The target is a zinc finger protein from Saccharopolyspora.

Target sequence: MHPFHWVPADGQRHASCDQRPKGGYRSGQRVTTLCGRGVPAEAGDVAWLWETCGDCNVHAHRMAAAPLPR

Starting antibody Fv, with the heavy chain (HC) and light chain (LC) each numbered sequentially: VH: QVQLVQSGAEVKKPGSSVKVSCKASGGTFSKYAVSWVRQAPGQGLEWMGGIDLKYGTINYAQKFQGRVTITADESTSTAYMELSSLRSEDTAVYYCARGSGGSRRPQAIWGQGTMVTVSS VL: DIQMTQSPSTLSASVGDRVTITCRASRDVAYHVAWYQQKPGKAPKLLIYLALLLQSGVPSRFSGSGSGTEFTLTISSLQPDDFATYYCQQGRGDPPYTFGGGTKVEIK

This is the structural model for those sequences.
Amino acid sequence: MHPFHWVPADGQRHASCDQRPKGGYRSGQRVTTLCGRGVPAEAGDVAWLWETCGDCNVHAHRMAAAPLPR
Amino acid sequence: QVQLVQSGAEVKKPGSSVKVSCKASGGTFSKYAVSWVRQAPGQGLEWMGGIDLKYGTINYAQKFQGRVTITADESTSTAYMELSSLRSEDTAVYYCARGSGGSRRPQAIWGQGTMVTVSS
Amino acid sequence: DIQMTQSPSTLSASVGDRVTITCRASRDVAYHVAWYQQKPGKAPKLLIYLALLLQSGVPSRFSGSGSGTEFTLTISSLQPDDFATYYCQQGRGDPPYTFGGGTKVEIK
């Protein structure tokens, strides 16, 4: 399992290690990103077309490669 | 390479105020957040507050609410922390810090610290 | 506010020892934990962020683990340069972004 998930927020797709809400994010719901921001999530399929946050992408790939808790 | 340079040491009387500056050289604050952290002699680190210049938000730890004011001047790339109604337990080294690159947290870049001594 | 409880407060160790320092958060902070090293008279230096990730320029003998409420910093083989005080910090959600009380690693 990945320790993070992707979420469209504030004009980009960000990664977060917050607990994913049941039923998905509501628009405006705050999420703490891997790039260290608190940003409003955007519900809706069009937001998934936004560009990927480069900083989140770097940190997400590093987390995916890191040793996970045993 | 951003460096954070803080103002010099200060000696203050109880009841007065101190204003510490934190200037970014080799960069700017305009896309970043600046945090203020203090450390009393022989004690641990204590987060006081921060300012996020991209979104214009300021937050204070509840312990300091009402006594601390954090501001910034983007034209000079300088952040300020003012602590009022000083008492002896406010004697500490005061640090400014920020994240690196586009990240706001964790605190990767730190100022050298400013010693503030409050003596009666 | 989220409290970070760090243990032990002081630890005596010899060069070459494996050193383990723990932090417990009073609430779930996911992976939003950083570890810092501080030497007397100097500002803290970031070692680990997002609980797991090694900061650029930090020796690989440092590693971080944990998630949720329990976190560990490990030094696999203690070196003379590693005698210092270590702090955890949580960065989840809304401020304040609180620190643990610190762990002083001393020469045995």

Nothing here was measured; every structure and every effect on binding is a computed prediction.

## Step 1: HC S103->R

For the HC S103->R variant, predicted affinity held steady, so the starting design remained the incumbent, the best so far. In CDR-H3, serine had only grazed target C35 and H59. Arginine lay against H59, but the closer contact brought no evident benefit.

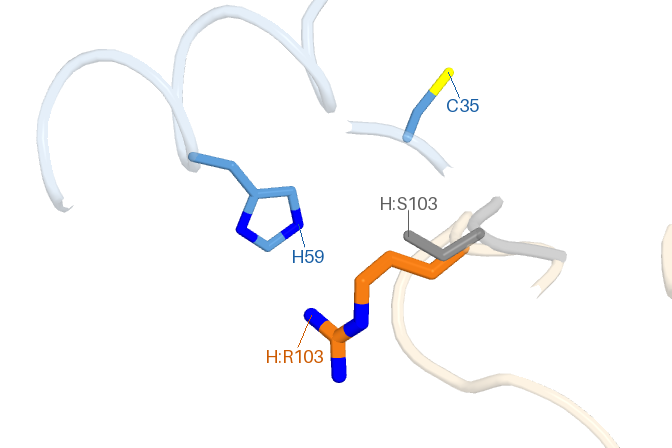
HC S103->R near target C35 and H59, with the old side chain gray, the new one orange and target residues blue. These views use one predicted model apiece and draw its polar contacts as dashes; only those that persist from model to model count as bonds in the text.

## Step 2: LC A30->V

Swapped into the incumbent, LC A30->V did not alter predicted binding and was not kept. Both alanine and valine at this CDR-L1 position rested on target C17. Neighboring LC H32 lost its own contact with C17, perhaps cancelling anything the extra methyl groups offered.

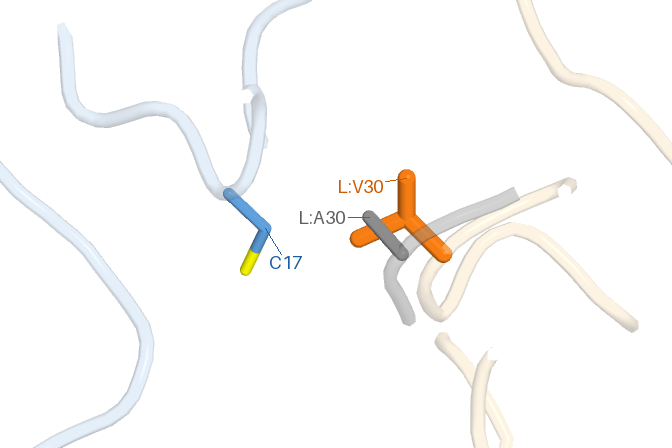
LC A30->V beside target C17.

## Step 3: LC L52->F

The LC L52->F substitution enhanced predicted affinity, and this variant became the incumbent. The CDR-L2 leucine had only skimmed target M63, A66 and L68. Phenylalanine settled against these and reached P69 as well. This patch, at the end of a helix and in the loop beyond, is nonpolar, and the broad ring probably covered it more fully.

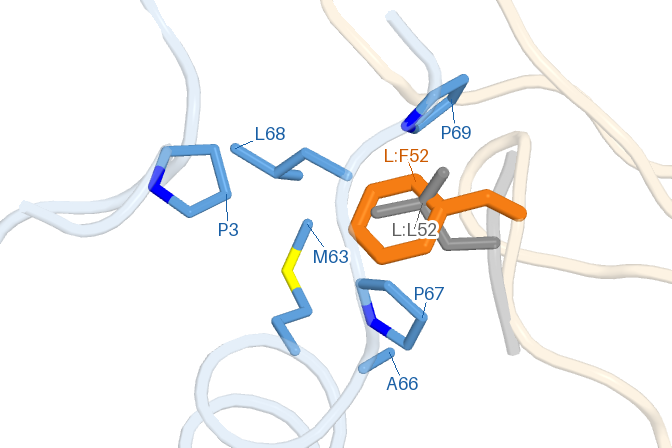
LC L52->F with target P3, M63, A66, P67, L68 and P69.

## Step 4: LC L50->V

What LC L50->V did to predicted binding was reduce it, so leucine stayed. In CDR-L2 it had made a hydrophobic contact with target L34. The shorter valine may have failed to reach, but the variant could not be placed reliably on the target, so its contacts are unknown.

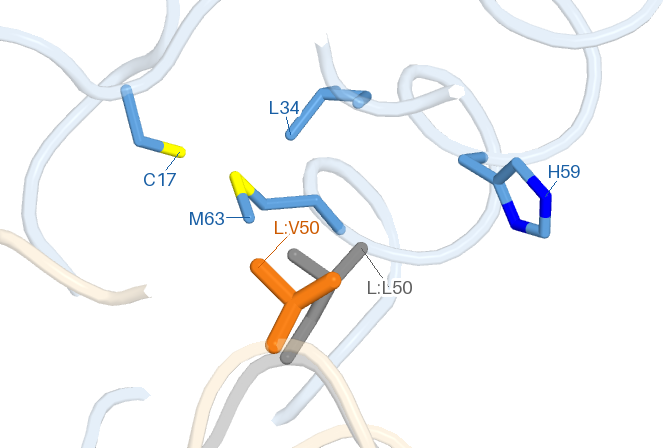
LC L50->V with target C17, L34, H59 and M63.

## Step 5: HC R104->W

With HC R104->W, computed affinity was about unchanged, and the incumbent stood. The CDR-H3 arginine had lain along target G36 and R37, with a main-chain hydrogen bond to the backbone of C35. Tryptophan merely brushed G36. However, HC S103 picked up a hydrogen bond to the C35 backbone and HC Y55 met target D10, which may have compensated.

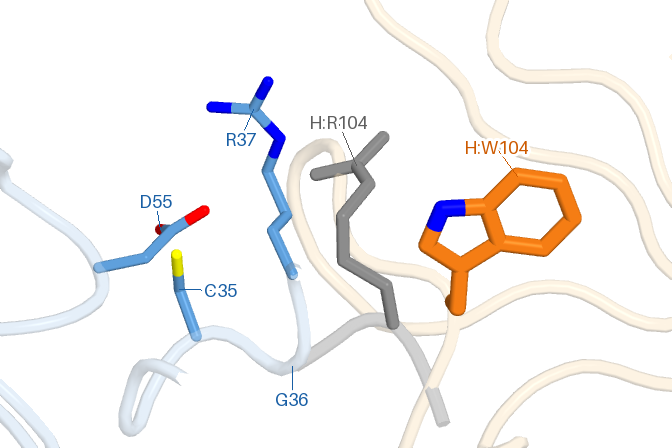
HC R104->W with target C35, G36, R37 and D55.

## Step 6: HC G102->A

Introducing HC G102->A left predicted binding much as it was, and the mutation was dropped. Glycine in CDR-H3 had scarcely reached target C35, D55 and H59. Alanine sat against D55 and H59 on the target helix, and its backbone hydrogen-bonded to H59. Meanwhile LC L54 lost its backbone hydrogen bond to target R62, possibly offsetting the gain.

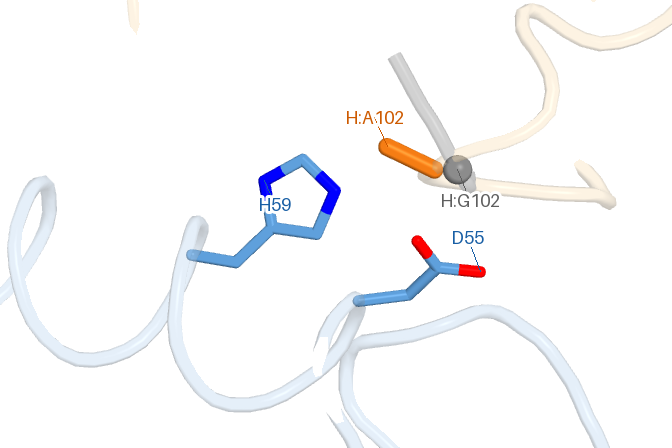
HC G102->A against target D55 and H59.

## Step 7: HC S103->F

The HC S103->F substitution reduced predicted affinity and was not carried forward. In the incumbent, serine rested on target H59; phenylalanine instead formed a backbone-to-backbone hydrogen bond with target G36. HC R104 and HC R105 lost their hydrogen bonds to the backbone of target C35 and G36, respectively. HC D52 gained a salt bridge to target R37, but HC K54 brought a like charge near that same arginine. The rigid ring seems to have forced a less favorable arrangement.

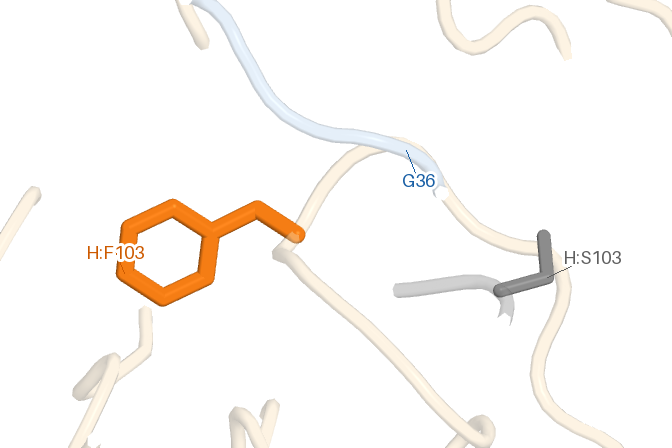
HC S103->F near target G36, with the old binder laid onto the new pose.

## Step 8: LC Y49->N

The modelled effect of LC Y49->N was to weaken binding, so tyrosine was retained. This framework residue had both leaned on and hydrogen-bonded to target H59 and R62. Asparagine can form hydrogen bonds but lacks the ring's reach and surface. That explanation remains tentative, because the variant gave no trustworthy model of the complex.

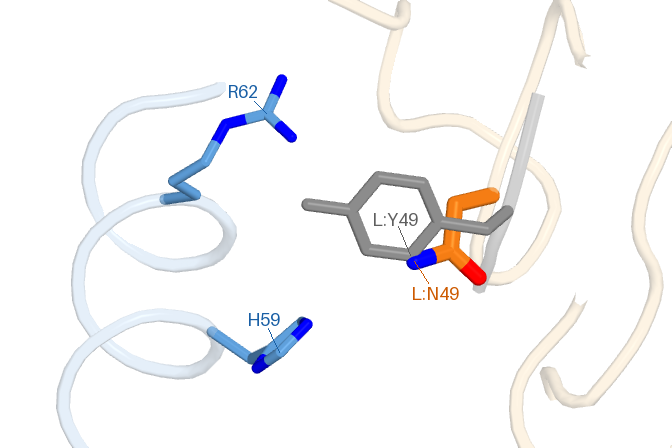
LC Y49->N with target H59 and R62.

## Step 9: HC G102->T

For the HC G102->T variant, predicted affinity improved greatly, making it the new incumbent. Where glycine had made only glancing contacts, threonine fitted against target D55 and H59 and hydrogen-bonded to H59 through both backbone and side chain. Alanine had supplied similar packing and the backbone bond without benefit, so the hydroxyl was probably important. LC H32 also regained a hydrogen bond to target D18, which may have contributed.

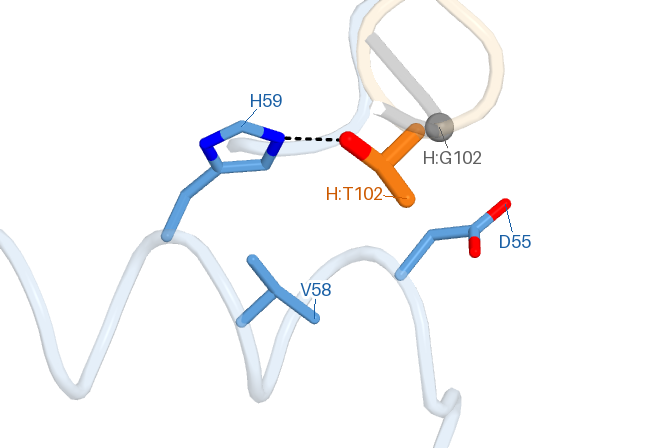
HC G102->T with target D55, V58 and H59.

## Step 10: LC Q55->E

Placed in the incumbent, LC Q55->E impaired predicted binding and was discarded. Neither glutamine nor glutamate at this CDR-L2 position touched the target consistently. The mutation added a negative charge with little change in shape, but the contacts do not explain the loss.

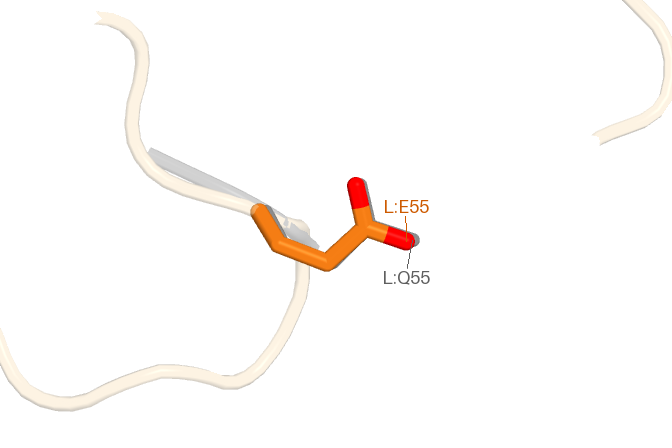
LC Q55->E, with no target residue close enough to draw.

## Step 11: HC G101->E

The HC G101->E substitution raised predicted affinity and joined LC F52 and HC T102 in the incumbent. Both glycine and glutamate lay at the fringe of target D55, so no new contact accounts for the gain. Replacing a flexible glycine might have steadied CDR-H3, though that is conjecture.

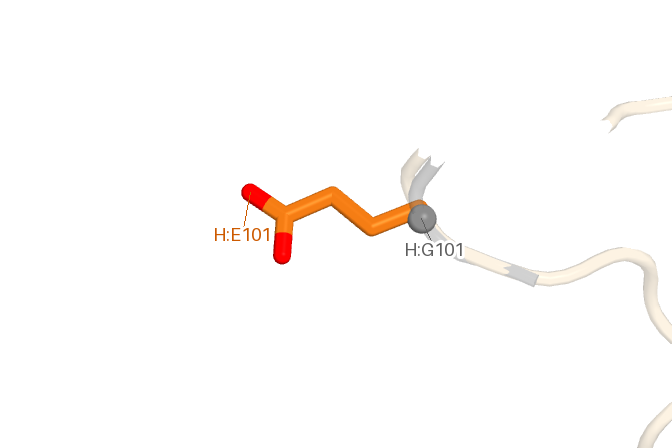
HC G101->E, with no target residue near enough to show.

## Step 12: HC R104->P

What HC R104->P did to computed binding was reduce it sharply, and arginine stayed. Proline preserved the packing against target G36 and R37 but lost the backbone hydrogen bond to C35, and it has no amide hydrogen to donate. Tryptophan had lost that bond harmlessly, with HC S103 stepping in. No such replacement appeared here, and proline's ring may also have strained the loop.

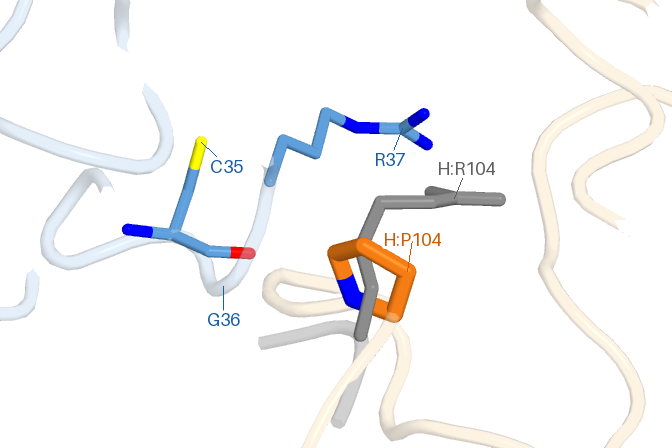
HC R104->P with target C35, G36 and R37.

## Step 13: HC S103->N

For the HC S103->N variant, predicted affinity fell steeply, and the incumbent was unchanged. Asparagine lay against target H59 as serine had, while LC L50 lost contact with target M63. These differences hardly explain so large a drop. Nor does size alone, since the longer arginine had been tolerated, albeit in the starting design.

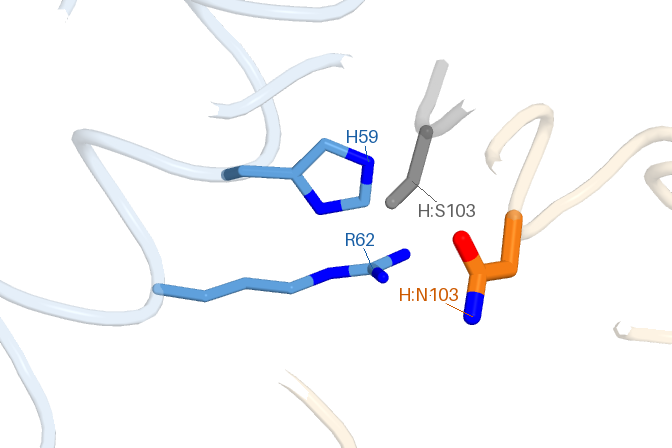
HC S103->N near target H59 and R62, with the old binder laid onto the new pose.

## Step 14: LC L53->I

Swapped in, LC L53->I made little difference to predicted binding, so leucine remained. Both isomers in CDR-L2 nestled against target R62 and M63. This stretch of helix apparently accepted an aliphatic side chain with either branching pattern.

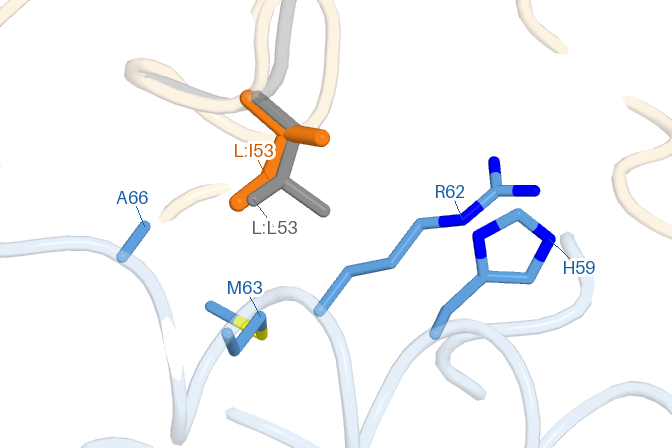
LC L53->I with target H59, R62, M63 and A66.

## Step 15: LC G91->H

The LC G91->H substitution lowered predicted affinity and was not adopted. Histidine, like glycine, only grazed target T32, while neighboring LC R92 lost its packing against target D18. Adding a side chain may have disturbed the way CDR-L3 presented that arginine.

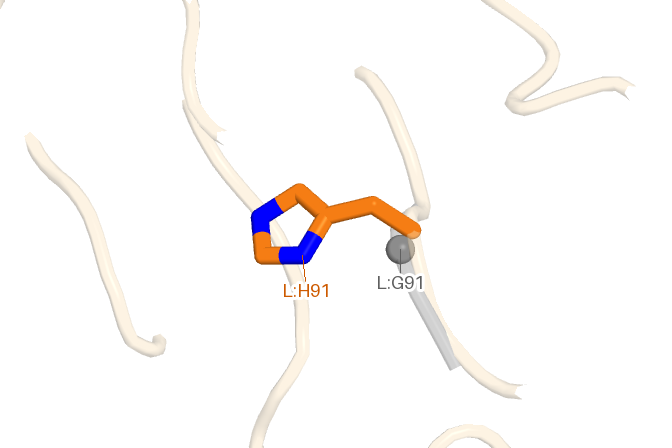
LC G91->H, with no target residue within drawing range.

## What the target wants

The best design overall carried LC L52->F + HC G102->T + HC G101->E. It had a confidently modelled interface and was predicted to bind far better than the starting design.

Final sequence: VH: QVQLVQSGAEVKKPGSSVKVSCKASGGTFSKYAVSWVRQAPGQGLEWMGGIDLKYGTINYAQKFQGRVTITADESTSTAYMELSSLRSEDTAVYYCARGSETSRRPQAIWGQGTMVTVSS VL: DIQMTQSPSTLSASVGDRVTITCRASRDVAYHVAWYQQKPGKAPKLLIYLAFLLQSGVPSRFSGSGSGTEFTLTISSLQPDDFATYYCQQGRGDPPYTFGGGTKVEIK

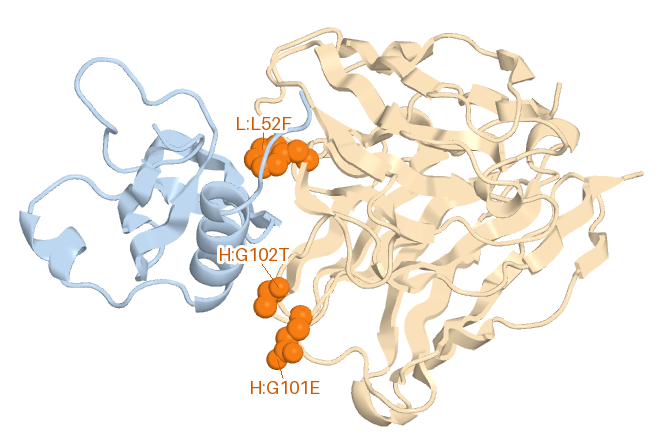
The whole final complex, with the target pale blue, the binder pale orange and the side chains that differ from the start as orange spheres.

The predictions favor a close fit along the target helix from D55 to M63. Target H59 is best met by a small hydrogen-bonding threonine at HC 102 and a tyrosine at LC 49, which also bonds to target R62. The nearby nonpolar surface suits leucine at LC 50, leucine or isoleucine at LC 53, and an aromatic ring at LC 52 over target M63, A66 and L68. Glutamate is favored over glycine at HC 101, for reasons the contacts leave open.

Elsewhere, the models favor preserving the hydrogen bonds from HC R104 and HC R105 to the backbone of target C35 and G36, and the salt bridge from LC R92 to target D18. LC Y31 and LC H32 around target C17, and HC Y55 against target R37, also contribute contacts, though they were never varied.

The predictions argue against proline at HC 104, phenylalanine or asparagine at HC 103, and shortening LC Y49 or LC L50. They also disfavor histidine at LC 91 and glutamate at LC 55, so even positions with little or no target contact cannot be assumed free to change.